Designing a minibinder against an FAD-binding oxidoreductase from Rudanella

Target sequence: MLRIGFLGLCLVGSSLAGFGQKATVKRTPKTASSPLTYKGRVITVTSGGGFTGRSTSYSLQDDGRLYGKRSTDAGYALLGKQSAPNTRRVFWSLEDRCKIKTTQFDNPGNMYKAVSWRKGKEEYTVTWGSPKDSVPDSYEKFYSAFMATIPANMRLKK

Starting binder sequence: MIEKNGIYLVPLIDSEGKPRYFPLKKKISVEELKKKTDFELYELFADPDNPELFDEFRKILRAQ

Predicted structure:
Amino acid sequence: MLRIGFLGLCLVGSSLAGFGQKATVKRTPKTASSPLTYKGRVITVTSGGGFTGRSTSYSLQDDGRLYGKRSTDAGYALLGKQSAPNTRRVFWSLEDRCKIKTTQFDNPGNMYKAVSWRKGKEEYTVTWGSPKDSVPDSYEKFYSAFMATIPANMRLKK
Amino acid sequence: MIEKNGIYLVPLIDSEGKPRYFPLKKKISVEELKKKTDFELYELFADPDNPELFDEFRKILRAQ
């Protein structure tokens, strides 16, 4: 039998670890699936501000995975998966209808909303909320539609 | 479908068998509505400031 743990496992270096727990897995930290490390496109919507300064974000990856994070959370939580047609519609709406890649608007108020698009190091963000400056109407409509596609039972509390 | 002042009420049957009516911006059949993405459904919804009603609409439509 060629499963020579000795060799292949080297647990002696390799150790005895062949015992599954081998935590082999330990050598390779379990990489949490996360919008921060995702290599495809990611749309994030954020709302926040006010007295607490807290924010809540939802991130949709172009594979349909939806994550959420409040500013007080340690990391992103996987909330669910959107259908492929819905995901494509959302990305199209932000890219082609809102034209986020060519929009420069950064005018938060005390309360603010933001939408961002990212792929790797390429990122575009539009932030609004100041009553003195109106974001292009398509962005408020996009934000509302994005949020409406998140079922109430997937939304983060508070 | 019932039209009133540019708002079209689409009838659906909820899980208890009761009719429910939901406001849309245009006349469209239930068969066509079932083909829409949730994002597109929101764009058609005539009460955009009522997310709870929209969520009920979506749930009931998808259960048809």

All structures here are computed rather than measured, and every gain, loss or tie is likewise an estimate.

Trial 1. Changing the binder's Asp55 to Trp and Arg58 to His puts the variant behind the starting design in the prediction. Both sit in helix 3, where Asp55 only grazes the target's Pro151 and Ala152, while Arg58 hydrogen-bonds to the backbone of target Ala148 and Thr149. The variant cannot be placed reliably, so its contacts are unknown. Histidine may be too short to make those bonds, or tryptophan too bulky. The starting design remains the running best.

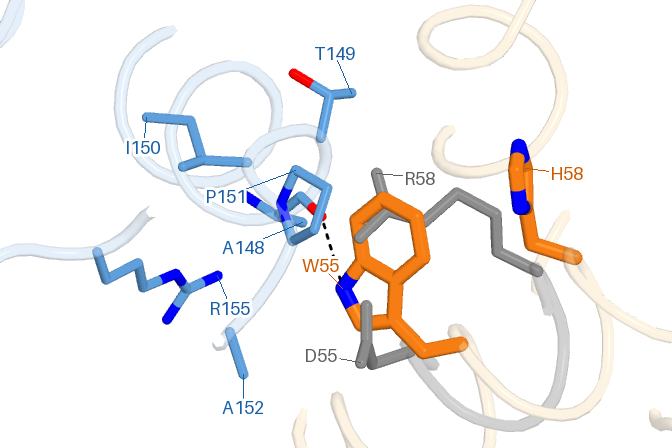
Asp55 to Trp and Arg58 to His near target Ala148, Thr149 and Pro151, with old side chains gray, new ones orange and target residues blue. Throughout, dashed lines are the polar contacts of just the one model drawn; only those that persist from model to model count as bonds in the text.

Trial 2. With Lys27 to Pro, Lys36 to Leu, Phe45 to Tyr and Pro51 to Leu, the design comes out ahead. The first three are loop positions with no lasting target contact before or after. In helix 3, Pro51 only brushes the target's Arg155, whereas Leu51 rests against target Ala148. That nonpolar contact is a plausible source of the gain, although no substitution is tested alone. All four carry forward into the new running best.

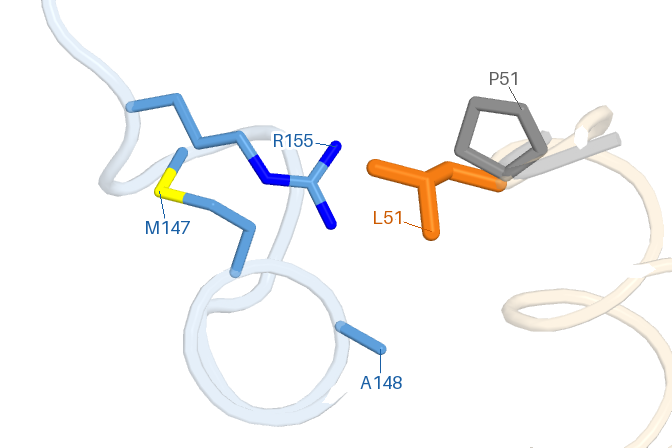
Pro51 to Leu beside target Met147, Ala148 and Arg155.

Trial 3. Phe39 to Met, Tyr42 to Phe, Leu51 to Phe and Arg58 to Met together fall far behind the running best. Phe39, in helix 2, has the most extensive contacts: it lies among the target's Arg89, Val90, Ser93, Phe142, Ala145, Phe146 and Thr149, and makes a backbone hydrogen bond to Asn86. Binder Tyr42 covers target Ser144, Ala145 and Ala148. No dependable model of the complex emerges. Flexible methionine may fill the pocket less well than a ring, but the other substitutions could also be responsible. None is kept.

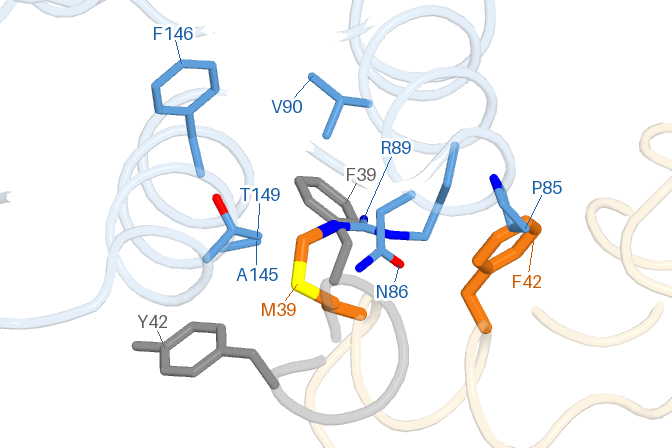
Phe39 to Met and Tyr42 to Phe near target Val90, Ala145 and Phe146.

Trial 4. The prediction puts Thr37 to Ala, Asp38 to His, Phe39 to Tyr and Glu43 to Asp far behind as a group. In the running best, loop residue Thr37 touches the target's Pro85 and Asn86, Asp38 in helix 2 touches target Thr149, and Glu43 forms salt bridges with target Arg89 and Arg97. Alanine offers less surface and aspartate less reach. With the variant's placement uncertain, however, no single substitution can be blamed, and the set is dropped.

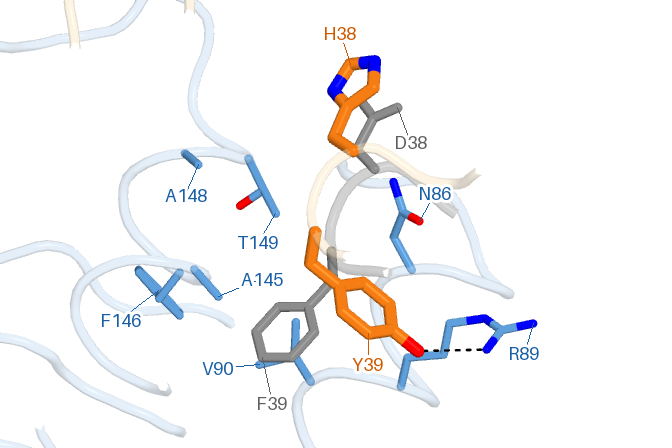
Phe39 to Tyr and Asp38 to His near target Asn86, Val90 and Thr149.

Trial 5. A variant carrying Asp38 to Ser, Tyr42 to Phe, Glu43 to Phe and Asp55 to Val comes out far behind. Glu43 pairs with the target's Arg89 and Arg97, and in the running best Asp55 pairs with target Arg155. Phenylalanine and valine cannot form these salt bridges, a likely cost against an arginine-rich surface. The variant has no reliable binding position to confirm this and is discarded.

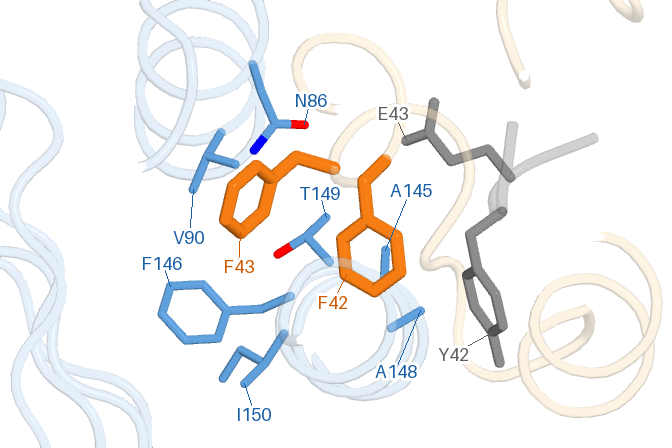
Glu43 to Phe and Tyr42 to Phe, overlaid on the earlier design's pose, with target Ala145, Phe146 and Ala148.

Trial 6. Glu43 to Pro, Leu51 to Pro, Asp55 to Gly and Arg58 to Gln leave the design trailing by a wide margin. The same two acidic side chains disappear, along with the leucine on the target's Ala148 and the arginine that bonds to its backbone. Proline within a helix and glycine also tend to destabilize it, so the binder's own structure may suffer. The complex is too uncertain to tell these effects apart, and the running best stands.

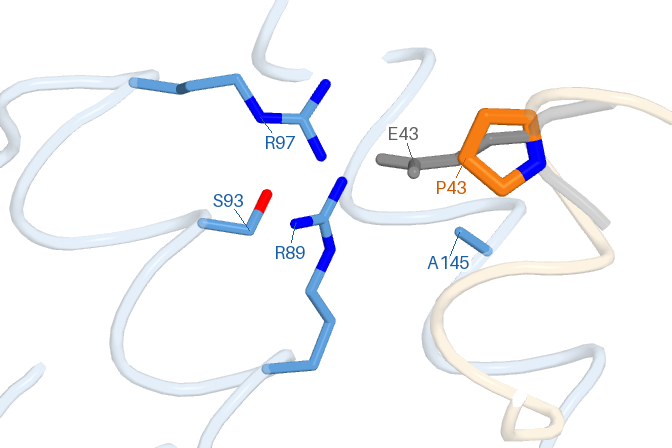
Glu43 to Pro, overlaid on the earlier design's pose, with target Arg89, Ser93 and Arg97.

Trial 7. Combining Phe39 to Tyr with Tyr42 to Ala brings the design out far ahead in the prediction. Tyr39 keeps the phenylalanine's contacts and adds a hydrogen bond to the target's Ser93. Ala42 touches only target Ala145, giving up Ser144 and Ala148. Elsewhere, the binder's loop residue Asp49 gains a hydrogen bond to target Ser144, and Leu51 now also lies against target Arg155. Removing the ring at 42 may let these parts of the binder settle more closely. Both substitutions enter the running best.

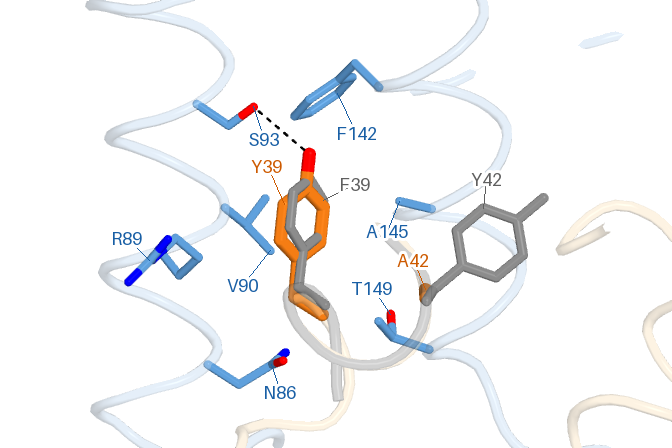
Phe39 to Tyr and Tyr42 to Ala with target Ser93, Phe142 and Ala145.

Trial 8. Val10 to Ile with Tyr39 to Phe comes out about level. Position 10, in strand 2, makes no persistent target contact with either side chain. Phe39 loses the hydrogen bond to the target's Ser93 but fills the same pocket. The hydroxyl therefore seems to matter little, which points to Ala42 as the main source of the previous gain. The running best keeps Val10 and Tyr39.

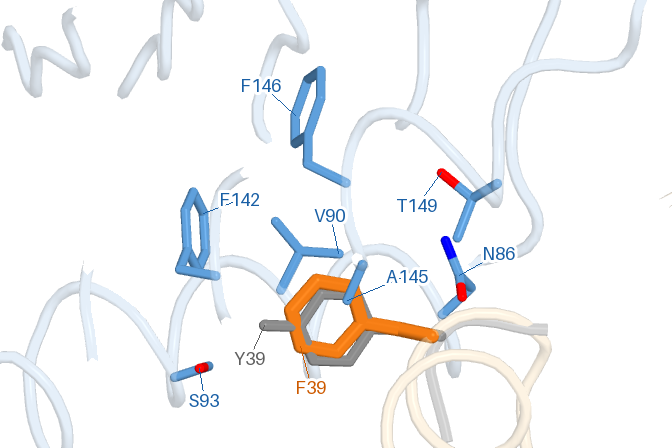
Tyr39 to Phe among target Val90, Ser93 and Phe146.

Trial 9. Tyr39 to Thr and Asp49 to Leu send the design far behind. Threonine is too small to span the pocket around the target's Val90, Phe142 and Phe146, and a leucine side chain cannot hydrogen-bond to target Ser144. Either loss could explain the result, and the variant finds no well-defined position on the target. Neither is adopted.

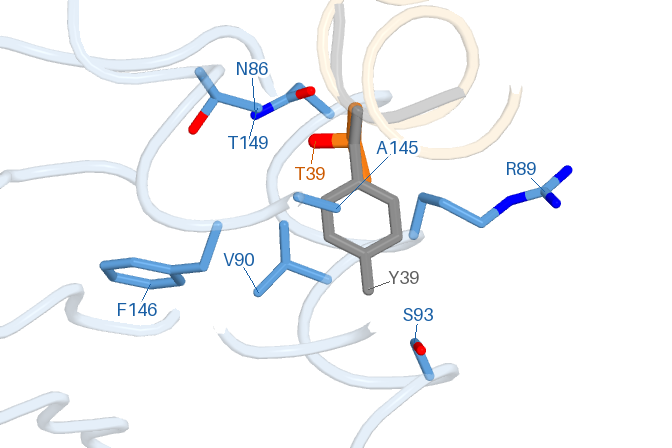
Tyr39 to Thr, overlaid on the earlier design's pose, with target Val90, Ser93 and Phe146.

Trial 10. The pair Asp38 to Gly and Asp49 to Asn comes out a long way behind. Glycine removes the side chain that touches the target's Thr149 and may loosen helix 2. Asparagine could in principle still bond to target Ser144, but it lacks aspartate's charge. The modelled complex is not trustworthy enough to show which matters, and both aspartates stay.

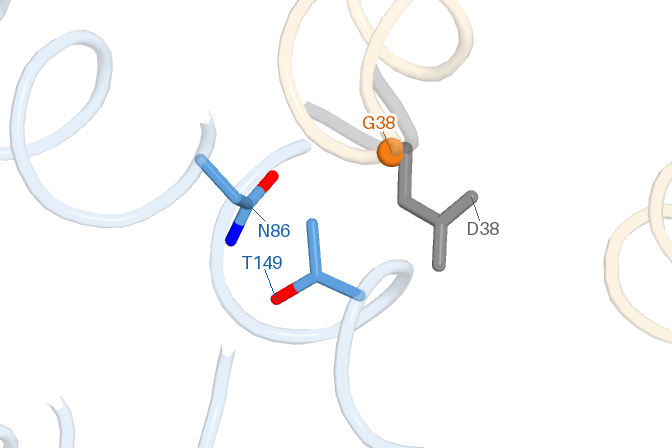
Asp38 to Gly, overlaid on the earlier design's pose, with target Asn86 and Thr149.

Trial 11. With Ser15 to Pro, Tyr39 to Phe, Ala42 to Tyr and Leu53 to Lys, the variant lands far behind in the prediction. Positions 15 and 53 have no consistent target contact before or after, and Phe39 was tolerated in trial 8. Tyr42 again covers the target's Ser144, Ala145 and Ala148, while the bond from binder Asp49 to Ser144 disappears. The large ring is the likeliest cause, apparently gaining contact at the expense of a better fit nearby. The running best is unchanged.

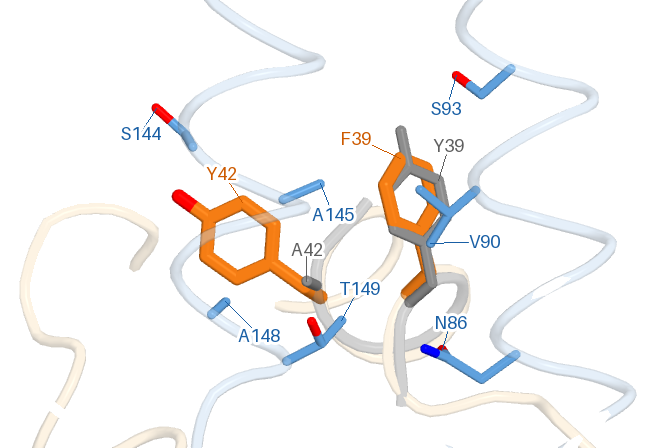
Tyr39 to Phe and Ala42 to Tyr with target Ser93, Ser144, Ala145 and Ala148.

Trial 12. Thr37 to Val, Glu43 to Asp, Leu51 to Ile and Arg58 to Leu come out far behind together. In the running best, Glu43 pairs only with the target's Arg97, and Arg58 just skims target Thr149 and Pro151. Aspartate may fall short of Arg97, while the branching of isoleucine may fit target Ala148 and Arg155 less well. The variant's placement is unresolved, so these remain guesses, and nothing is retained.

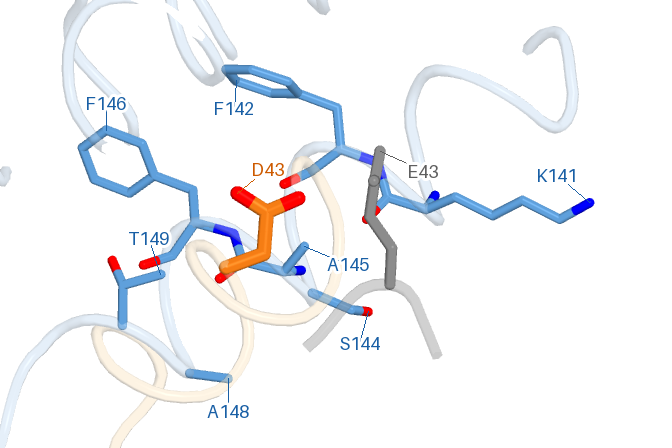
Glu43 to Asp, overlaid on the earlier design's pose, with target Phe142, Ser144 and Ala145.

Trial 13. Substituting Asp38 to His and Arg58 to Trp puts the design far behind. Both original residues lie by the target's Thr149, though Arg58 hardly makes contact. Two rings might crowd this edge of the site, but the modest old contacts do not explain so large a drop, and there is no credible model of the new ones. The pair is set aside.

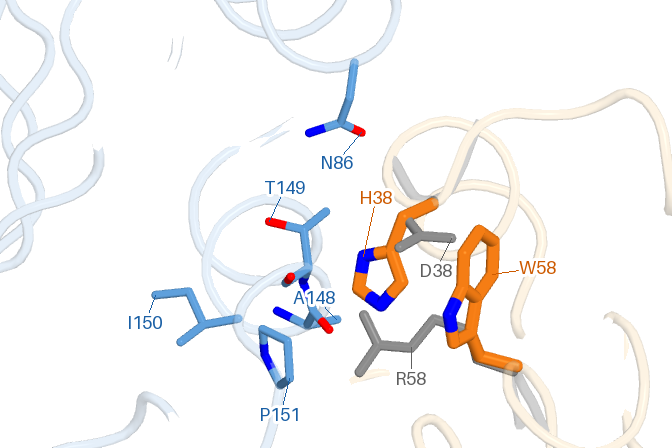
Asp38 to His and Arg58 to Trp, overlaid on the earlier design's pose, with target Ala148, Thr149 and Pro151.

Trial 14. Glu40 to Val with Asp55 to Gly finishes far behind the running best. Glu40, in helix 2, lies along the target's Arg89 and forms a salt bridge with it, while Asp55 pairs with target Arg155. Both charges are removed, and both replacements suit helices poorly. Either effect could account for the variant's lack of a settled position on the target. The acids are kept.

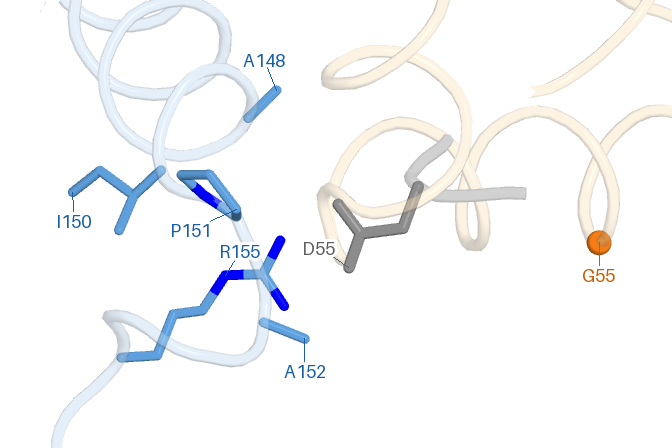
Asp55 to Gly, overlaid on the earlier design's pose, with target Pro151, Ala152 and Arg155.

Trial 15. The prediction places Glu43 to Arg and Leu51 to Val far behind. Arginine puts a positive charge where glutamate paired with the target's Arg97, so repulsion is plausible. Valine has less reach toward target Ala148 and Arg155 than leucine. No reliable complex is available to separate the two, and neither carries forward.

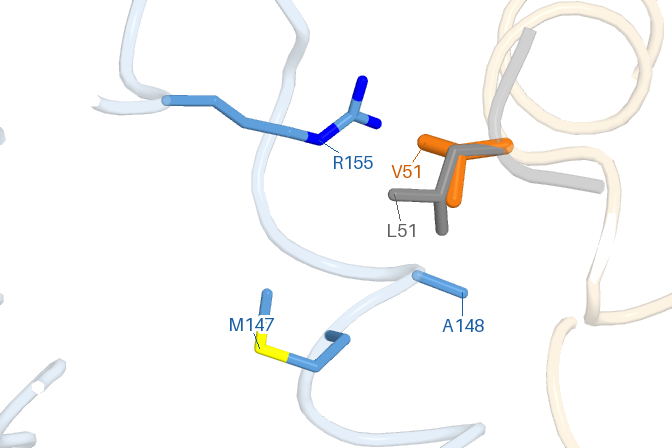
Leu51 to Val, overlaid on the earlier design's pose, with target Met147, Ala148 and Arg155.

Trial 16. Tyr8 to Phe, Tyr39 to Phe, Ala42 to Phe and Leu51 to Pro come out behind by a large margin. Position 8, in strand 2, has no regular target contact, and Phe39 still occupies its pocket. Phe42 covers the target's Ser144, Ala145 and Ala148, and binder Asp49 again loses its bond to Ser144. This echoes trial 11, suggesting that bulk at 42 is the problem with or without a hydroxyl. Pro51 may contribute too, since it leaves target Ala148 and only grazes Arg155. The running best holds.

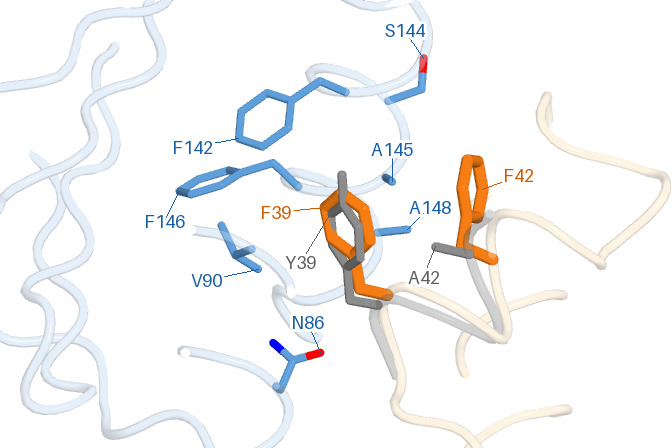
Tyr39 to Phe and Ala42 to Phe with target Phe142, Ser144, Ala145 and Ala148.

Trial 17. With Leu51 to Met and Asp55 to Asn, the design comes out far behind. Met51 stays against the target's Arg155 but loses Ala148. Asn55 gives up the salt bridge to target Arg155 and only brushes Ala148 and Ala152. Both changes plausibly loosen the modelled hold of helix 3, though their shares are unknown. Neither is kept.

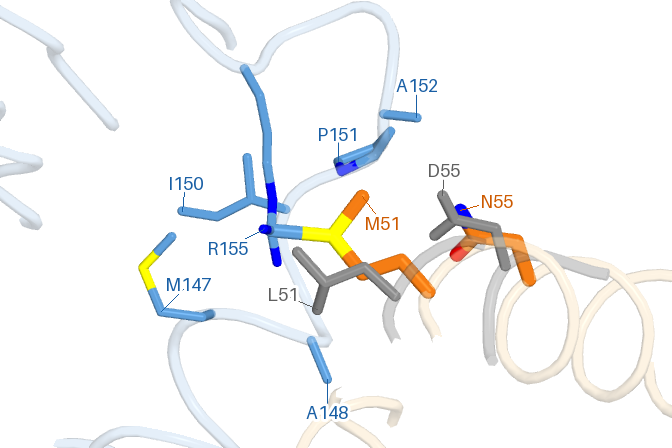
Leu51 to Met and Asp55 to Asn with target Ala148, Ala152 and Arg155.

The best design overall is that of trial 7, which comes out far ahead of the start and has a confidently predicted interface. It carries Lys27 to Pro, Lys36 to Leu, Phe39 to Tyr, Tyr42 to Ala, Phe45 to Tyr and Pro51 to Leu.

Final binder sequence: MIEKNGIYLVPLIDSEGKPRYFPLKKPISVEELKKLTDYELAELYADPDNLELFDEFRKILRAQ

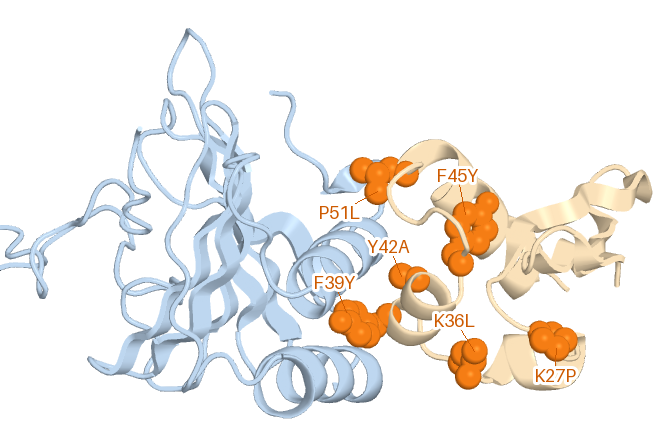
The whole final complex, with the target pale blue, the binder pale orange and side chains that differ from the start as orange spheres.

Against this target, the predictions favor an aromatic ring at binder position 39, either tyrosine or phenylalanine, in the pocket around target Val90, Phe142 and Phe146. They favor a small side chain at 42, where alanine meets target Ala145 and appears to leave room for binder Asp49 to bond to target Ser144. Leucine at 51 and Phe54 supply nonpolar contact with target Ala148. Around these, the binder's Glu40, Glu43 and Asp55 pair with the target's Arg89, Arg97 and Arg155 respectively, while binder Thr37 and Asp38 line the edge of the site.

The predictions disfavor a ring at 42, a non-aromatic side chain at 39, and neutralizing, shortening or reversing the interface acids. Proline or glycine in place of helical contact residues also fares poorly. Because every substitution is tested alongside others, these preferences are inferred from combinations, with the clearest support at positions 39 and 42.